The target is an ABM domain-containing protein from an unclassified Campylobacter.

Target sequence: MNEQISIVVITKPVNSDIKVVKEVIEKAVNSAFNEAGTLMYEWSINGDELHVIERYKDKEAVLAHIKNLASLVEELPKLGVTSKFYIYGEVGDEVKKLLEPRGAVFMSKIGGFIK

Starting minibinder sequence: SESSDDKRIDLLALLFDLIFKYQRRLATAVRAAEENGGSEEAIRALRYVTDYARDKLREAYREFEEVLNDPDVSDEAFEAAAADFRRAASEASN

This is the structural model for those sequences.
Amino acid sequence: MNEQISIVVITKPVNSDIKVVKEVIEKAVNSAFNEAGTLMYEWSINGDELHVIERYKDKEAVLAHIKNLASLVEELPKLGVTSKFYIYGEVGDEVKKLLEPRGAVFMSKIGGFIK
Amino acid sequence: SESSDDKRIDLLALLFDLIFKYQRRLATAVRAAEENGGSEEAIRALRYVTDYARDKLREAYREFEEVLNDPDVSDEAFEAAAADFRRAASEASN
Repeated sequence: MNEQISIVVITKPVNSDIKVVKEVIEKAVNSAFNEAGTLMYEWSINGDELHVIERYKDKEAVLAHIKNLASLVEELPKLGVTSKFYIYGEVGDEVKKLLEPRGAVFMSKIGGFIK
Repeated sequence: SESSDDKRIDLLALLFDLIFKYQRRLATAVRAAEENGGSEEAIRALRYVTDYARDKLREAYREFEEVLNDPDVSDEAFEAAAADFRRAASEASN
């Protein structure tokens, strides 16, 4: 059974100075790189549409990442306003309790695989 | 009836609500500064929001880190830190 979780977050940057946004992203990427259960953490931008695509080993890894993000509390406000929040996989009740009231959309798998 | 782990999740949620609130306030301040061509008043407002947000988030995170990252903290210490954190979050919401 595949336990991996994917997350897509779509954000509109608050700061027109892309250098500020990139500095925050560097800190977030360095932090996530040290998380044992975070398998993919990639940021991309097209105009004012900023995406991060994330993959996690399991639901415990997702919660660990969320707790680790708290250490970036001073930096995160500089990124922008989150527009959309998509969760793929079984994240468990703890993560759902955190994210569902905050607008996360939990997608049901209808086909496909992860090798 | 809630376990300590459930209460920790609630505090984590409050911290992220605070982060998202200041994201929106900062976004508003940046837009105002850009629309006013960097006027002295707009820059002062942006600096105020930025400094205020930084100070309040640091304070809240310090209390949260003591509670969240220490599974061995006593119930008394946890409840005291949680009360302080909730008070700080309430003040930051104004």

All structures and changes in binding described here are computed predictions, not measurements.

Problem: The starting design is the first template, the best design so far on which edits are made. In its first helix, L12 packs against target I66 and L98, F20 grazes target T82, and E34 hydrogen-bonds to target S16. Does a variant with L12E, F20Q and E34R improve predicted binding?

Solution: No, it is a large regression, with no reliable bound pose. Putting a charge against nonpolar I66 and L98 is a plausible cause, but the three edits cannot be separated here.

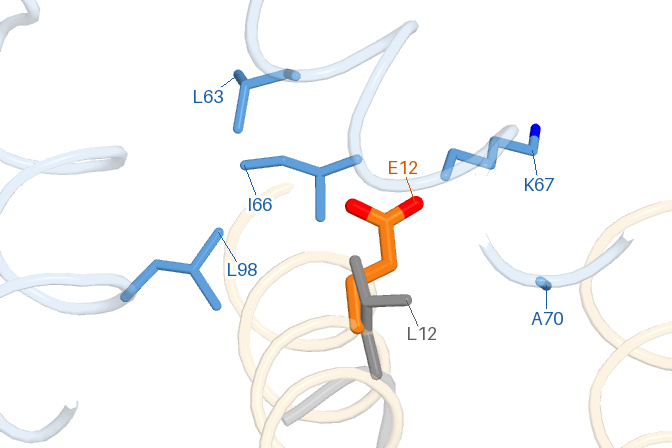
L12E is shown near target I66, K67 and L98, with the old side chain gray, the new one orange and target residues blue. The close-ups each come from a single predicted structure, whose polar contacts are dashed; the discussion ignores those that don't recur across predictions.

Problem: Binder R24, in the first helix, has no steady contact with the target. If the binder carried R24E, would its predicted binding get stronger?

Solution: No, it would be expected to weaken sharply, and the binder can no longer be placed with confidence. The contacts do not explain why this charge reversal costs so much.

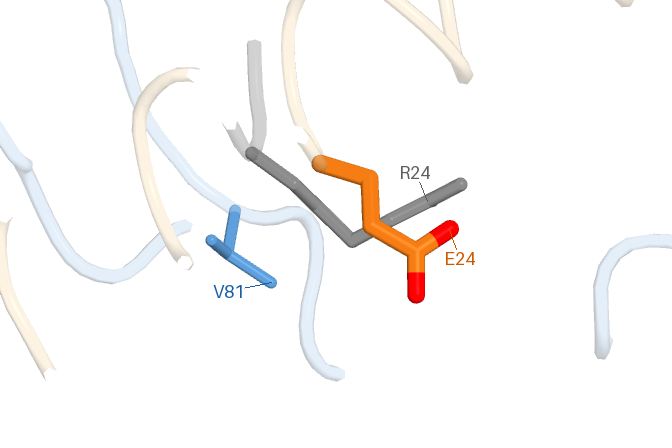
R24E is shown with target V81.

Problem: Binder D10, in the first helix, forms a salt bridge with target K97. Would the D10E variant be expected to bind less well than the template?

Solution: Yes, far weaker binding is predicted, and no convincing complex emerges. Glutamate keeps the charge and adds only a methylene group, so the size of the loss has no clear explanation.

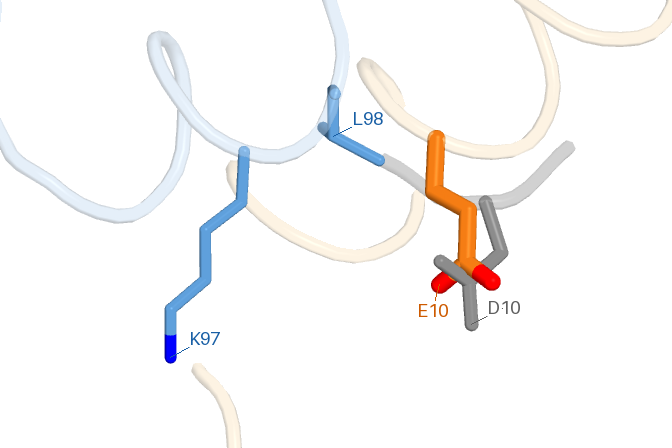
D10E is shown with target K97 and L98.

Problem: Binder F20 lightly touches target T82. In the second helix, Y61 rests on target A70, S71 and V73, and L68 on target K67. Do F20Q, Y61R and L68E together compromise predicted binding?

Solution: No, they improve it, and this variant becomes the template. Binder R61 still packs against S71 and V73 and adds a salt bridge to target E74, while Q20 and E68 make no steady contact. Elsewhere, binder F16 meets target R102 and binder F64 meets target A70, but binder D17 loses its salt bridge to R102 and binder R54 leaves E74. Arginine may suit this spot by combining a long stem for packing with a positive tip, though no single edit can take the credit.

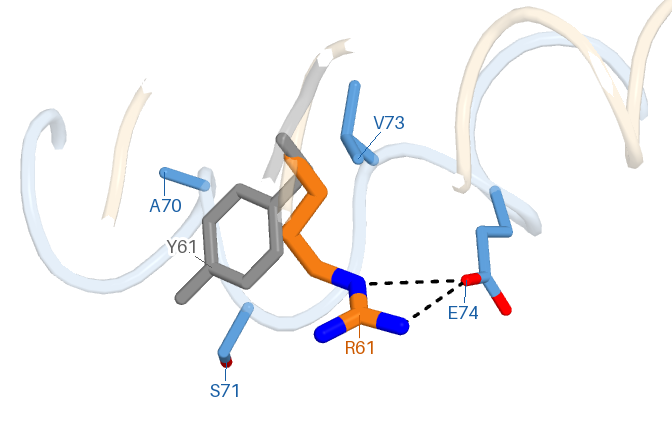
Y61R is shown with target A70, S71, V73 and E74.

Problem: Binder L15 lies against target V73, and F16 against target I66, L69 and R102. In the second helix, R58 packs and forms a salt bridge with target E74. Does combining L15T, F16D and R58I improve modelled binding?

Solution: No, it is a severe regression, leaving no dependable pose. Two nonpolar side chains become polar or charged and a charge pair is removed, and any of these changes could contribute.

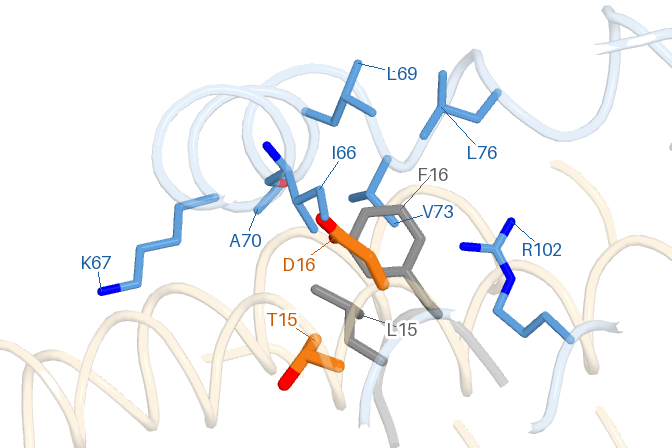
F16D and L15T, laid onto the template's pose, are shown near target I66, L69, V73 and R102.

Problem: Binder I9, early in the first helix, nestles against target L63, E94 and L98. With I9A, would predicted binding get stronger?

Solution: No, it would weaken in the model. A9 only brushes L98, which suggests that a methyl group is too short to fill the space by the two target leucines.

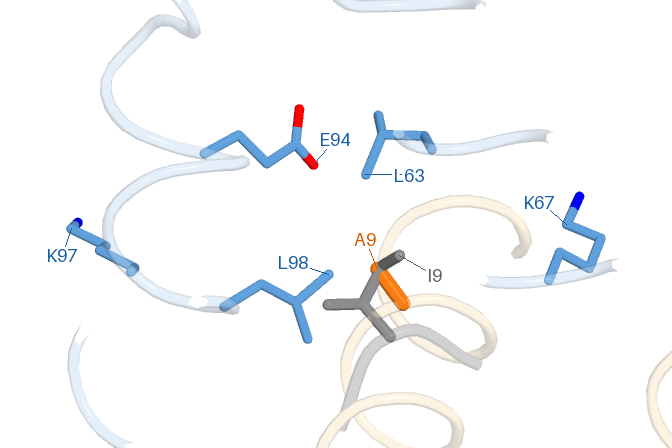
I9A is shown with target L63, E94 and L98.

Problem: Binder R61 covers target S71 and V73 and pairs with target E74. Would the R61K variant be expected to bind less well?

Solution: No, comparable binding is predicted, and the template keeps R61. Lysine retains the packing and trades the salt bridge for a hydrogen bond to the S71 backbone. That salt bridge therefore seems replaceable.

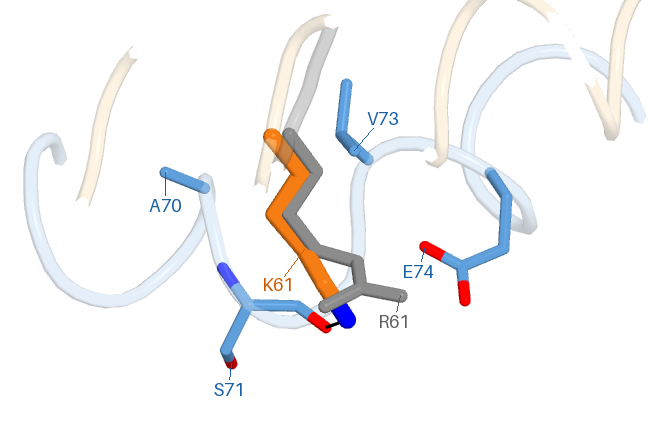
R61K is shown with target S71, V73 and E74.

Problem: Binder L26, late in the first helix, leans on target P77. Does L26R compromise predicted binding?

Solution: No, it matches the template, which stays unchanged. R26 skims target V14, N15, P77 and K78, while binder L57 loses contact with target E74. Position 26 probably lies at the rim, where a charge can stay in water.

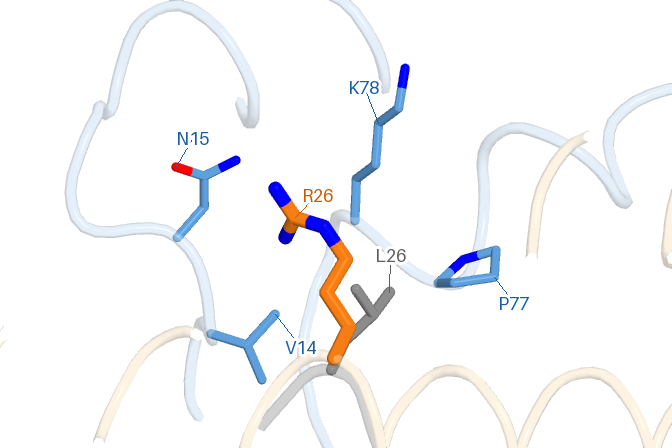
L26R is shown with target V14, N15, P77 and K78.

Problem: Binder L57, in the second helix, sits against target V73, E74 and P77. Does the L57Q variant represent an improvement in predicted binding?

Solution: No, it is a large regression, and its placement on the target is uncertain. Glutamine is similar in size, so the likely trouble is a polar amide that finds no hydrogen-bond partner in the V73 and P77 side chains.

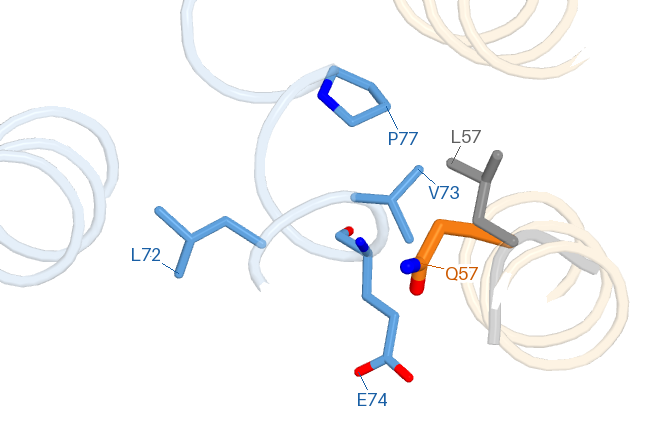
L57Q, laid onto the template's pose, is shown with target V73, E74 and P77.

Problem: Binder L12 contacts target I66, K67 and L98. If the binder carried L12K, would modelled binding get stronger?

Solution: No, it would be expected to weaken greatly, with no trustworthy pose. Lysine would bring a charge onto a nonpolar patch and close to positive K67. The earlier variant containing L12E also fares badly, consistent with a site that disfavors either charge.

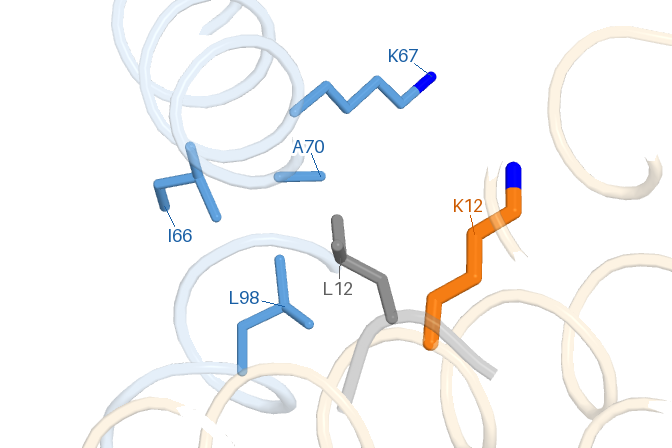
L12K, laid onto the template's pose, is shown with target I66, K67 and L98.

Problem: Binder L15, in the first helix, touches target V73. Would the L15F variant be expected to bind less well than the template?

Solution: Yes, weaker binding is predicted. F15 rests on target A70 instead, binder I19 loses target L76 and P77, and binder L57 loses target E74. Binder R54 regains E74 and binder E68 forms a salt bridge with target K67, but these do not compensate. The bulky ring may push neighboring side chains off the target.

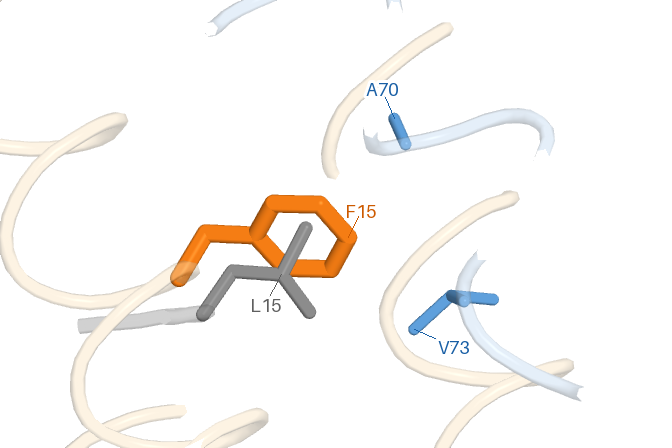
L15F is shown with target A70 and V73.

Problem: Binder A13, in the first helix, only just reaches target L98. Does A13I compromise predicted binding?

Solution: No, it is about level with the template, which keeps A13. I13 packs against target K97 and L98, so there appears to be room for a larger side chain but little reward for filling it.

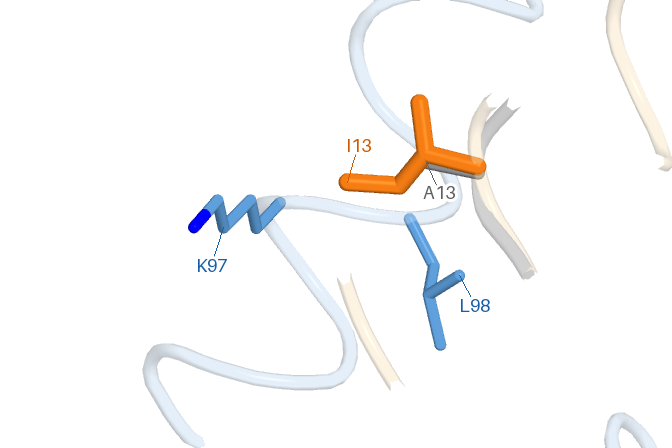
A13I is shown with target K97 and L98.

Problem: Binder Q23, in the first helix, lies against target P77 and G80 and hydrogen-bonds to the G80 backbone. Does Q23A improve predicted binding?

Solution: Yes, and this variant becomes the template. A23 packs against target P77 and V81, and binder R24, L26 and R54 gain contacts with target V81, V14 and E74, respectively. The small side chain probably lets the helix settle closer to the target, outweighing the lost hydrogen bond.

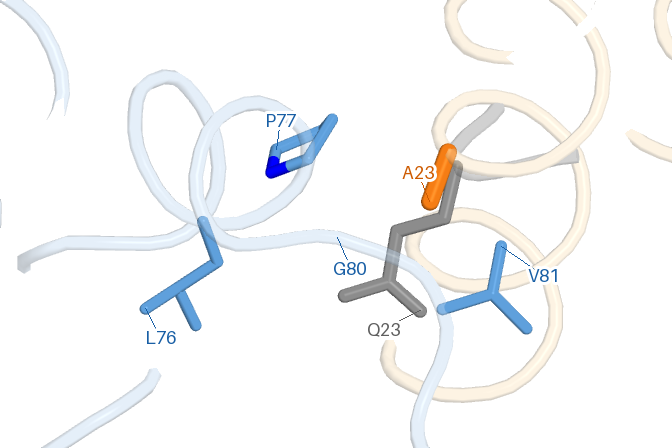
Q23A is shown with target P77, G80 and V81.

Problem: Binder F16 presses against target I66, L69 and R102. If the binder carried F16M, would predicted binding get stronger?

Solution: No, it would stay about the same, and the template keeps F16. M16 contacts target I66, L98 and R102, while binder L15 gains target A70. A large, flexible nonpolar side chain can apparently stand in for the aromatic ring.

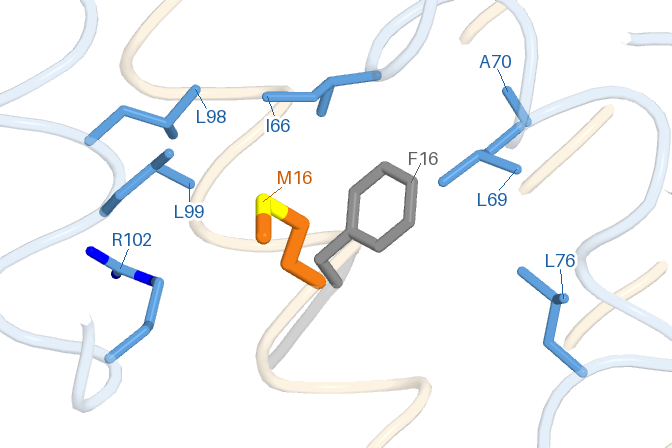
F16M is shown with target I66, L69, L98 and R102.

Problem: Binder I19, midway along the first helix, fits against target V73, L76 and P77. Would the I19V variant be expected to bind less well?

Solution: No, better binding is predicted, and I19V joins the template. V19 keeps the same partners, and binder F16 gains target A70, V73 and L76. Binder D10 loses its salt bridge to target K97, and binder L12 and R61 lose contact with target L98 and A70, respectively. Trimming one carbon may let the nearby ring seat more fully on the target's helical surface.

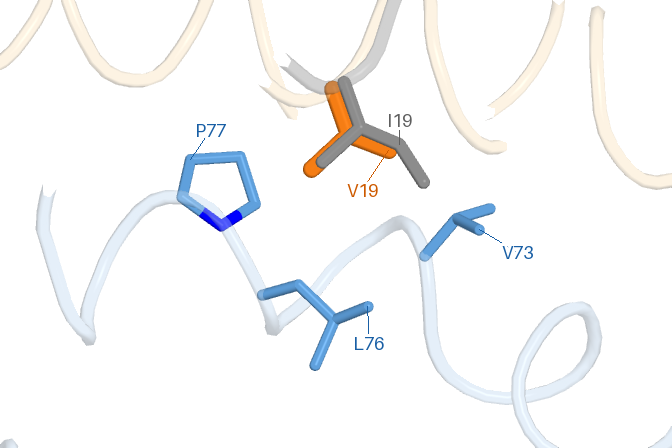
I19V is shown with target V73, L76 and P77.

Problem: Binder R8, near the start of the first helix, has no consistent target partner. Does R8T compromise predicted binding?

Solution: No, it matches the template and is not carried forward. T8 meets target K67 and binder Y22 meets target P77, while binder F16 loses target A70. These changes may offset one another.

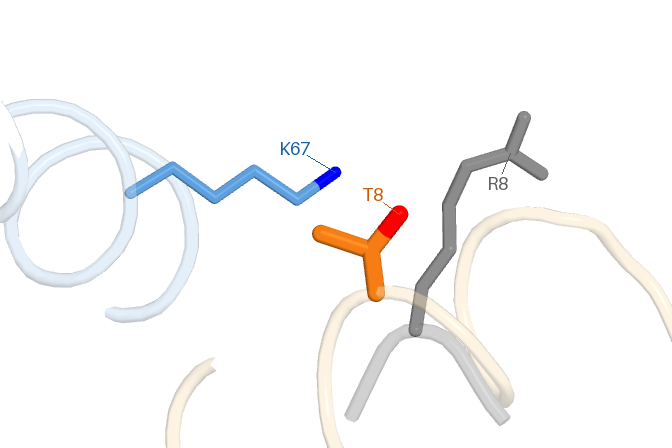
R8T is shown with target K67.

The best design carries F20Q, Y61R, L68E, Q23A and I19V. It is predicted to bind far better than the starting design, and its interface is modelled with confidence.

Final sequence: SESSDDKRIDLLALLFDLVQKYARRLATAVRAAEENGGSEEAIRALRYVTDYARDKLREARREFEEVENDPDVSDEAFEAAAADFRRAASEASN

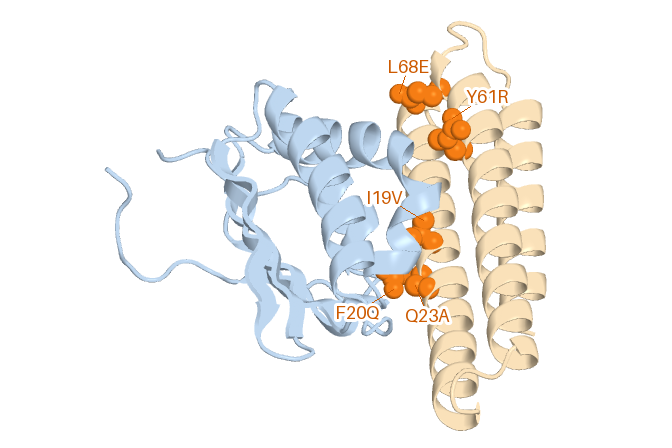
The final complex is shown with the target pale blue, the binder pale orange and the side chains that differ from the start as orange spheres.

The predictions favor a nonpolar stripe along the binder's first helix. I9 and L12 cover target L63, I66 and L98, while L15, F16 and V19 cover the target's surface from I66 to P77. Size matters at each position: isoleucine does better than alanine at 9, leucine better than phenylalanine at 15, and valine better than isoleucine at 19. Position 16 accepts phenylalanine or methionine, and position 23 favors a small alanine against target P77 and V81.

On the second helix, the predictions favor leucine at 57 against target V73 and P77. Beside it, binder R58 and R61 pair with target E74, and lysine serves about as well at 61. Binder positions 8, 13 and 26 tolerate the edits tried.

The predictions argue against charge at binder position 12, a polar amide at 57, and changing 15, 16 and 58 together at the cost of their packing and charge pairing. They also disfavor D10E and R24E, for reasons the contacts do not reveal.